Designing a minibinder against a Streptomyces BIG2 domain-containing protein

The starting design is a 68-residue minibinder that lays two of its strands alongside strands of its target, a BIG2 domain-containing protein from Streptomyces. All structures and outcomes here come from computation, not measurement.

The target sequence, which may be one domain of the protein: MHDLCVRSGTTVNVVLEPRVKSPWPQPRSSNPMLALVTSSATDSRGVTRVTVRAARTGTVTVTWGSQSAPLFTLRLSVAAYPVQ

The starting binder: GEEVSVIEIEGPAPPDANLDVLLSEGESVRVRFSFEFPDDSGKTRTLEFALRFRGARRYRIRLRRKRQ

Predicted complex (target, then binder):
Amino acid sequence: MHDLCVRSGTTVNVVLEPRVKSPWPQPRSSNPMLALVTSSATDSRGVTRVTVRAARTGTVTVTWGSQSAPLFTLRLSVAAYPVQ
Amino acid sequence: GEEVSVIEIEGPAPPDANLDVLLSEGESVRVRFSFEFPDDSGKTRTLEFALRFRGARRYRIRLRRKRQ
């Protein structure tokens, strides 16, 4: 229940609408070998568009903000075959 | 507190999802997700949805395949 389970080869696009207080910080993958942030861009209106490529099996977290005070966290579970 | 939502998706192999969101009190954000992945036949499938999160809360989002 706690994971986003995706197949290997999955591309995840995340569009974060602007924050009032400050811009979204750069996202970080907890393990780029499993899931790599391939692009991250913020436009003039503050909309942040991020692409994550899930290349290998495993569980990975993509976090905006620091590990101690995250603003937004996406946890991905990547599988090569369907899980039950 | 914590808010849990379940999104049911038709078709093959939707994943379970866990999203953790911590925002300053009084802040809200809208987030759009688009997942592009191969289905069982190797054809690329796209799942799209949008959610609104309100600050000072933790959200857990579950994607689940809709049953017949």

The binder's second strand makes backbone hydrogen bonds with target Thr73 and Arg75, while its third pairs with target Thr11, Asn13, Val15 and Glu17. Nonpolar side chains from these strands rest on target residues including Val12, Val14, Leu16, Trp24, Phe72 and Leu74, and salt bridges reach target Arg7, Glu17 and Arg19. Each round makes one mutation in the current lead, the best design so far, beginning with this one.

1. Is V21L predicted to disrupt the binder's association with the target? No, association looks essentially unaffected, and the starting design remains the current lead. Binder Val21, in the second strand, rests against target Phe72, and leucine does the same. The binder's Phe53 loses its contact with that ring, and its Pro15 and Asp16 lose theirs with target Val6 and Cys5, at no evident net cost.

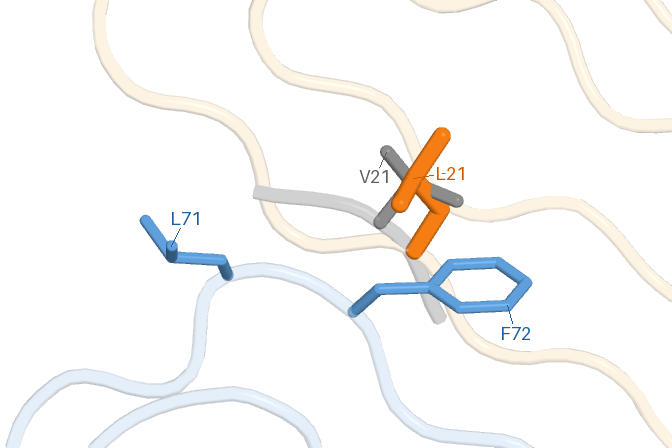
V21L is shown beside target Leu71 and Phe72, with the old side chain in gray, the new one in orange and the target's residues in blue. These views use one predicted model apiece and draw its polar contacts as dashes; a bond that most other predictions lack is treated as absent in the text.

2. Should the S34Q variant bind the target worse than the current lead? Yes, it is predicted to bind worse. Binder Ser34, in the third strand, pairs with target Asn13 through the backbone, and with glutamine the binder cannot be placed reliably. Glutamine could make the same backbone bond, so that contact does not explain the loss.

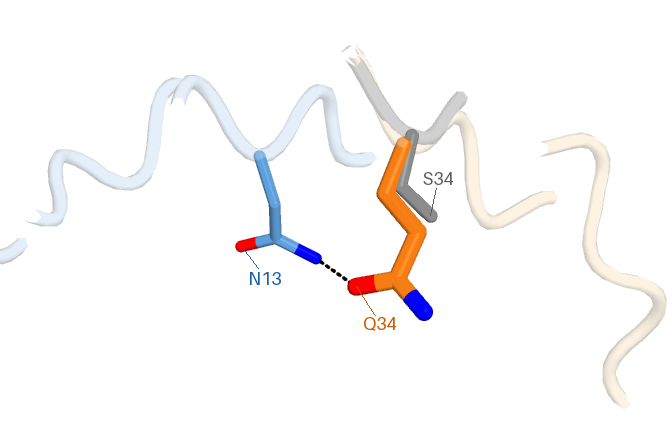
S34Q is shown next to target Asn13.

3. If the F35Y variant were built, would it beat the current lead at binding? Probably not; it is predicted to fall short. Binder Phe35, in the third strand, lies against target Val12, whereas the variant has no dependable bound arrangement. Tyrosine adds a hydroxyl, and the extra length and polarity may suit this nonpolar spot poorly.

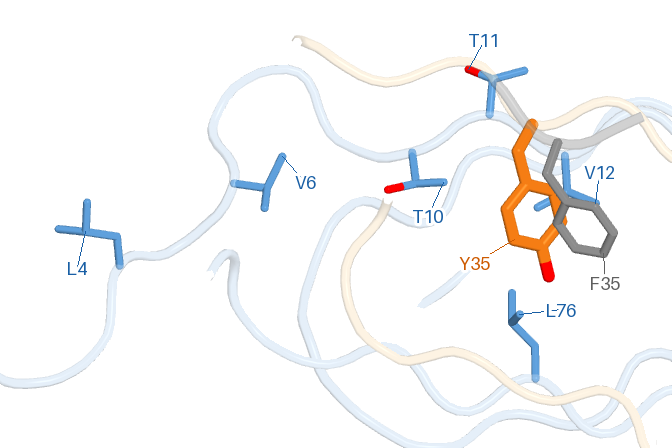
F35Y is shown among target residues including Val6, Val12 and Leu76.

4. Does V21S disrupt the modelled association? Yes, association is predicted to weaken. Valine's contact with target Phe72 gives way to an uncertain placement of the whole binder. Since leucine is tolerated here and serine is not, binder position 21 seems to need a nonpolar side chain against the aromatic ring.

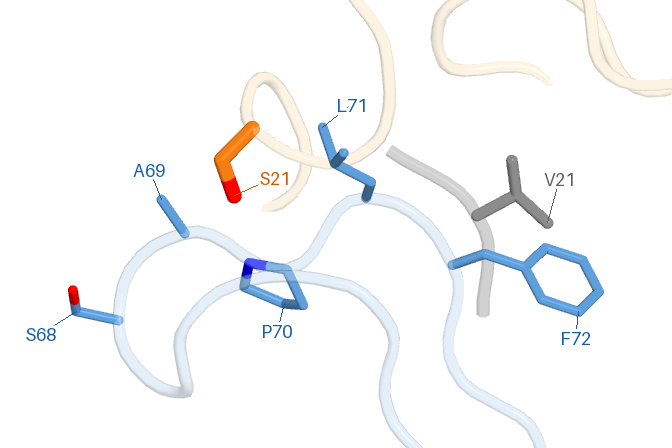
V21S is laid onto the earlier design's pose, near target Pro70, Leu71 and Phe72.

5. Should L22S leave the binder worse off than the current lead? No, it is predicted to bind far better, and the variant becomes the current lead. Binder Leu22, in the second strand, sits against target Pro70, while serine only grazes target Leu71, Phe72 and Thr73. The binder also loses the Pro15 and Asp16 contacts with target Val6 and Cys5, and the hydrogen bond from its Glu36 to target Asn13. These changes do not explain so large a gain, though a smaller, polar side chain may let the strand settle more comfortably.

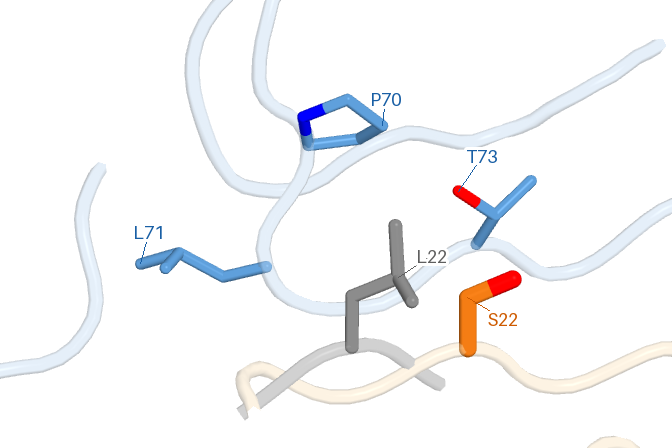
L22S is shown with target Pro70, Leu71 and Thr73.

6. Would a V29Q variant outdo the current lead? Probably not; its predicted binding falls far short. Binder Val29, in the third strand, leans on target Trp24, and with glutamine no trustworthy complex emerges. A longer side chain ending in a polar amide is plausibly hard to fit against the tryptophan ring.

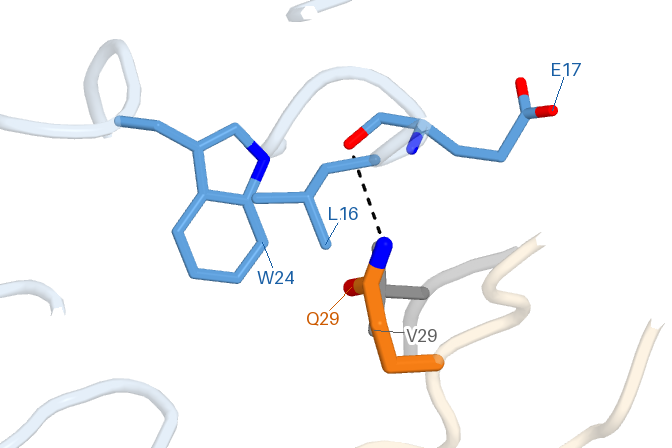
V29Q is shown with target Leu16, Glu17 and Trp24.

7. Is S24N expected to disrupt association with the target? Yes, the predicted disruption is severe. Binder Ser24, in the loop after the second strand, just brushes target Leu71, and the asparagine variant has no well-defined position on the target. So light a contact does not account for the loss, although the loop may have little room for a larger residue.

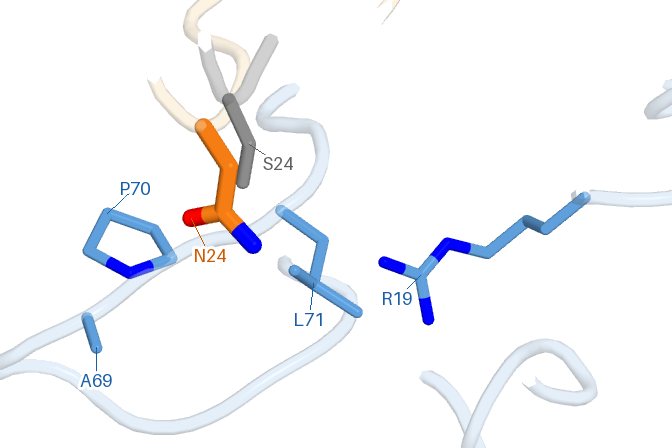
S24N is shown near target Arg19, Pro70 and Leu71.

8. Should the P14R variant bind less well than the current lead? Yes, its computed binding is worse. Binder Pro14, in a loop, touches target Tyr81. Arginine keeps that contact, and binder Glu36 regains its hydrogen bond to target Asn13, so the contacts offer no reason for the decline. One possibility is that proline's rigid ring helps hold the loop in shape.

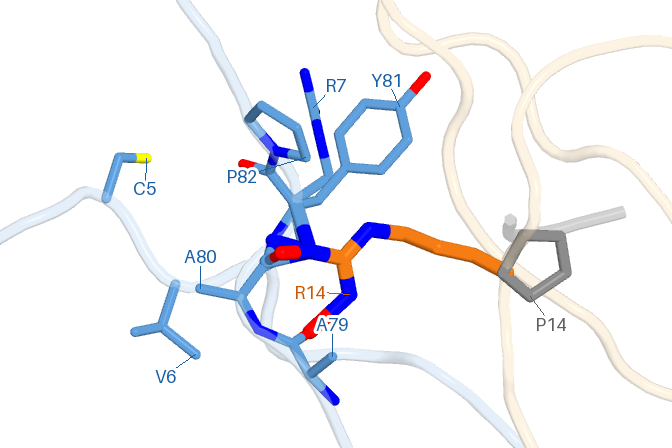
P14R is shown among target residues including Val6, Arg7 and Tyr81.

9. Assuming V31F were made, would it bind better than the current lead? Probably not; it is expected to do far worse. Binder Val31, in the third strand, nestles against both Leu16 and Phe72 of the target, and phenylalanine leaves the binding mode unresolved. A site flanked by two target strands probably lacks space for the ring.

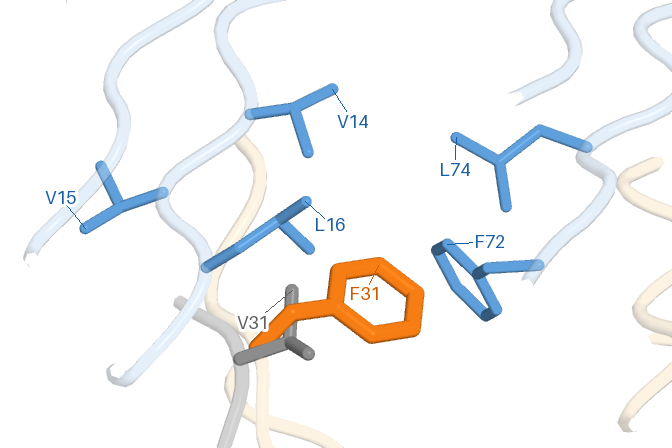
V31F is shown with target Val14, Leu16, Phe72 and Leu74.

10. Does V29A disrupt the predicted association? No, it promotes it, and the mutation joins L22S in the current lead. Alanine still reaches target Trp24, as valine does. In addition, binder Leu23 now meets target Trp24 and Leu71, and binder Ser24 settles against that same leucine. Taken with the glutamine result, this suggests that a small side chain at position 29 lets nearby parts of the binder draw closer.

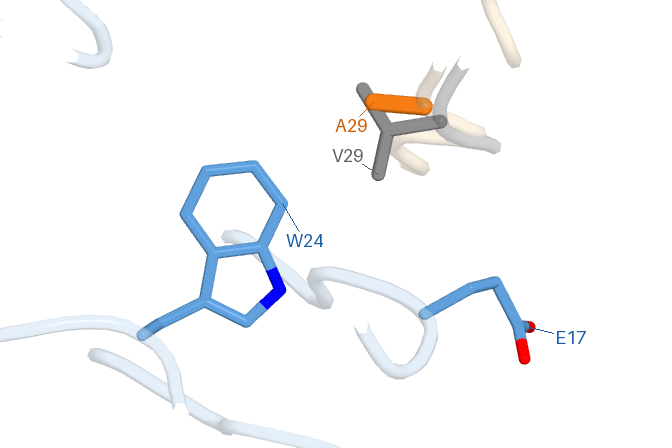
V29A is shown beside target Glu17 and Trp24.

11. Should V31R make binding worse than in the current lead? Yes, far worse by prediction. Where binder Val31 fits against target Leu16 and Phe72, arginine yields no convincing complex. It would bring both length and charge into a nonpolar site, and together with phenylalanine it points to a need for a compact hydrophobic residue.

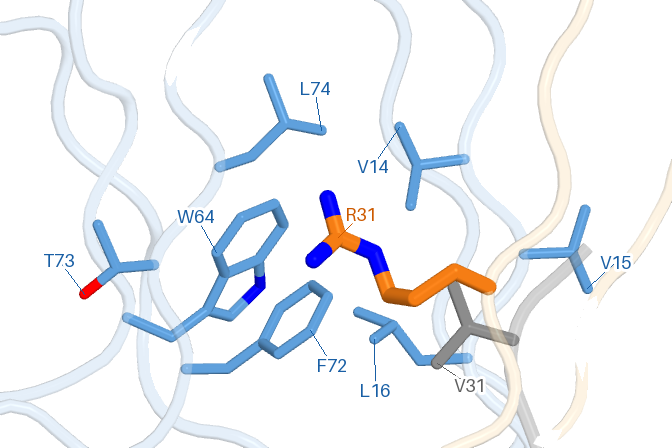
V31R is laid onto the earlier design's pose, among target residues including Leu16, Trp64 and Phe72.

12. Would the S22M variant beat the current lead? Probably not; modelled binding is far poorer. In the current lead, binder Ser22 makes a backbone hydrogen bond with target Thr73, whose partner in the starting design is binder Asp20. With methionine, the binder's placement becomes uncertain. The long side chain may interfere with this strand pairing.

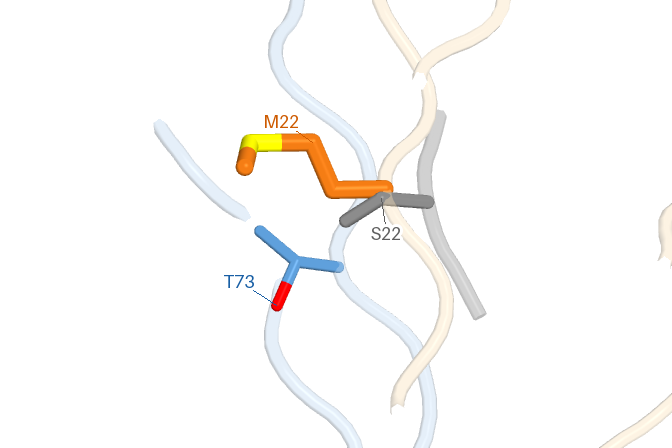
S22M is shown next to target Thr73.

13. Is R30E predicted to disrupt association? Yes, and greatly. Binder Arg30, in the third strand, pairs with the backbone of target Glu17 and lies against that residue. Glutamate keeps both contacts, but the binder shifts and its Leu23 loses touch with target Trp24 and Leu71. Repulsion is a likely cause, since the mutation replaces a positive charge with a negative one beside an acidic target residue.

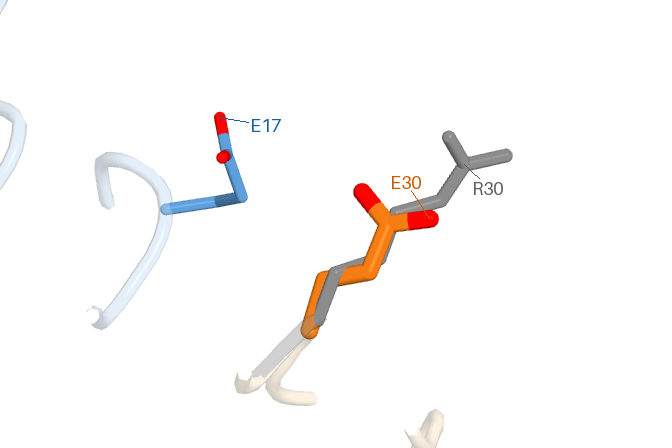
R30E is shown next to target Glu17.

14. Should the S22P variant bind more weakly than the current lead? Yes, it is expected to be much weaker. Binder Ser22 pairs with the backbone of target Thr73, while the proline variant finds no reliable fit. Proline lacks the amide hydrogen used in strand pairing and restricts the backbone, either of which could spoil this stretch.

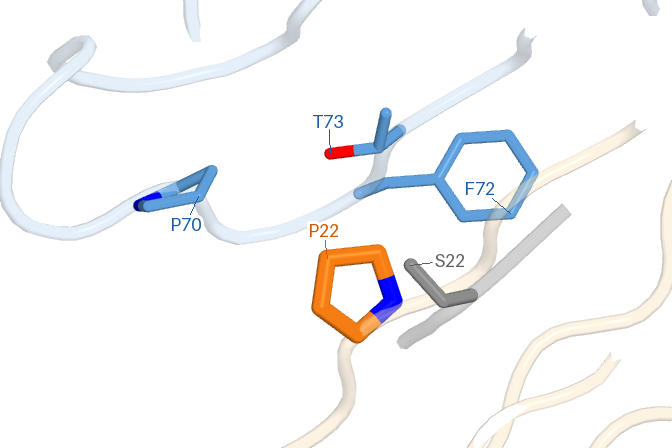
S22P is laid onto the earlier design's pose, near target Pro70, Phe72 and Thr73.

15. If S24L were built, would it surpass the current lead? Probably not; it falls well behind in predicted binding. Binder Ser24 by now makes a backbone hydrogen bond with target Leu71 as well as resting against it. Leucine preserves both contacts, so they leave the large drop unexplained. As with asparagine, the loop may simply favor the smaller serine.

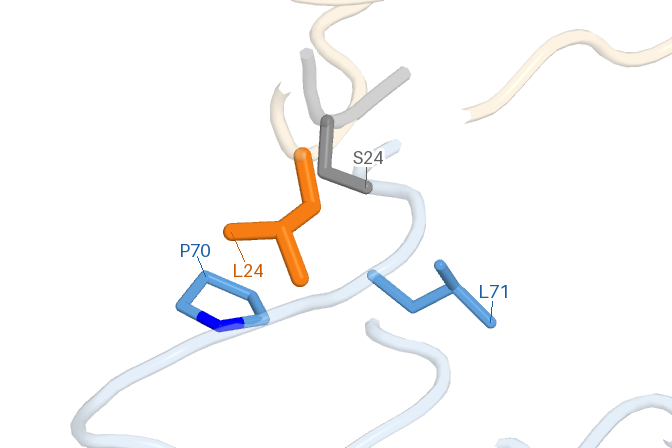
S24L is shown beside target Pro70 and Leu71.

16. Does S22L, which restores the starting residue, disrupt association? Yes, the computed association is much weaker. Leucine retains the backbone bond to target Thr73, but binder Leu23 parts from target Trp24 and Leu71, and binder Arg32 loses its salt bridge to target Glu17. This agrees with round 5 and suggests that bulk at position 22 unsettles other parts of the interface.

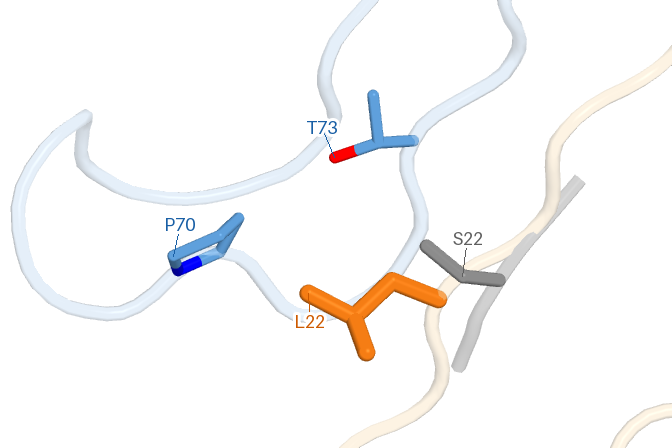
S22L is shown beside target Pro70 and Thr73.

17. Should S22V bind the target worse than the current lead? Yes, the prediction is far worse. Serine's pairing with target Thr73 gives way to a complex that cannot be modelled with confidence. Valine usually suits strands, so strand preference alone seems insufficient. Every alternative tried at binder position 22 is larger and less polar than serine, and either property could matter.

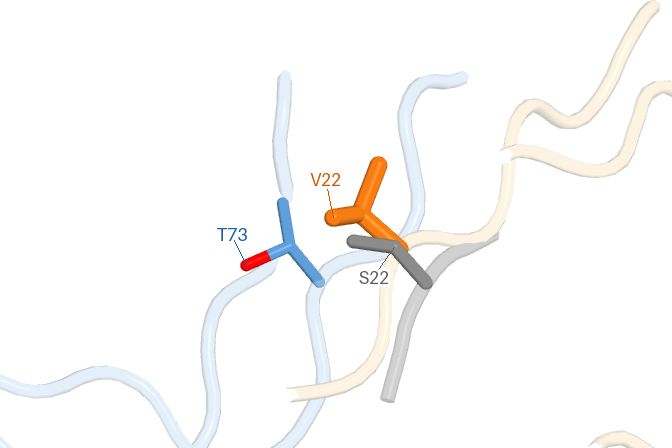
S22V is shown with target Thr73.

18. Would an F37V variant improve on the current lead? Probably not; it is predicted to bind far less well. Binder Phe37, in the third strand, covers target Thr10, which valine scarcely reaches. Farther away, binder Leu23 loses its packing against target Trp24 and Leu71, and binder Ser24 its packing against the latter. The large ring may anchor one end of the interface and so steady the rest.

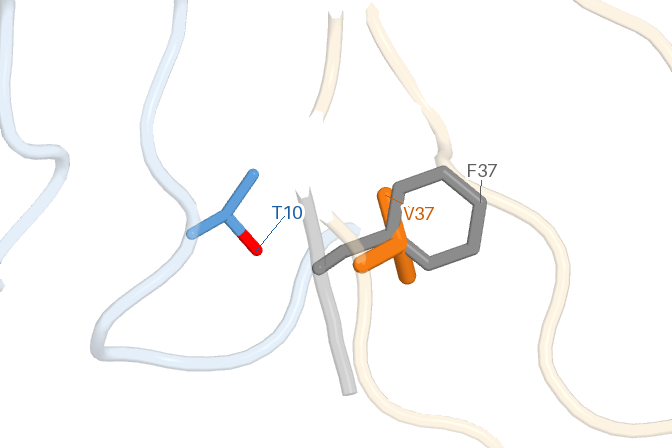
F37V is shown next to target Thr10.

19. Is F35I expected to disrupt the binder's association with the target? No, predicted association improves, and the variant becomes the current lead. Isoleucine keeps phenylalanine's contact with target Val12. Binder Ser22 gains a hydrogen bond to target Thr73, and binder Ser34 gains one to target Asn13, while the binder's Leu23 and Glu36 lose their contacts with target Leu71 and Asn13, respectively. Given the tyrosine result, a compact, nonpolar, strand-favoring residue seems to fit best here.

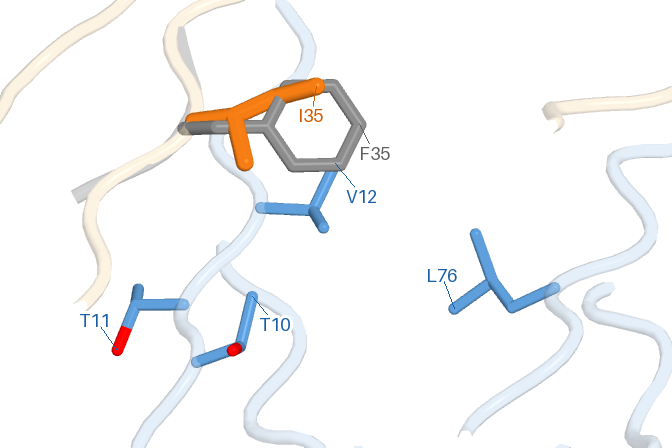
F35I is shown with target Thr10, Thr11, Val12 and Leu76.

The best design overall carries L22S, V29A and F35I. It is predicted to bind far better than the start, and its interface is modelled with confidence.

The final binder: GEEVSVIEIEGPAPPDANLDVSLSEGESARVRFSIEFPDDSGKTRTLEFALRFRGARRYRIRLRRKRQ

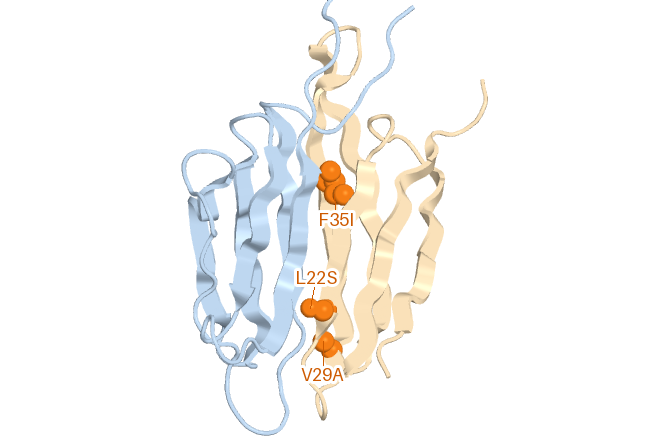
The whole final complex is shown with the target in pale blue, the binder in pale orange and the side chains that differ from the start as orange spheres.

The predictions favor a binder that pairs with two target strands at once. Binder Arg30, Arg32, Ser34 and Glu36 follow the backbone of target Glu17, Val15, Asn13 and Thr11. Binder Asp20, Ser22 and Ser24 pair with target Arg75, Thr73 and Leu71, an alignment shifted by two residues from the start. Salt bridges join binder Asp20, Glu27 and Arg32 to target Arg75, Arg19 and Glu17.

The favored nonpolar side chains are sized to their sites: valine at binder position 21 against target Phe72, with leucine tolerated in the starting design; alanine at 29 against target Trp24; valine at 31 against target Leu16 and Phe72; isoleucine at 35 against target Val12; and phenylalanine at 37 over target Thr10. Binder Leu19, Leu23, Phe33 and Phe53 also contribute packing, but their preferences are untested. Serine is preferred at binder positions 22, 24 and 34 over every alternative tried.

The predictions argue against enlarging those serines, putting polar residues at binder positions 21, 29 or 35, adding bulk or charge at 31, shrinking Phe37 to valine, swapping Pro14 for arginine, or placing a negative charge at 30 beside target Glu17.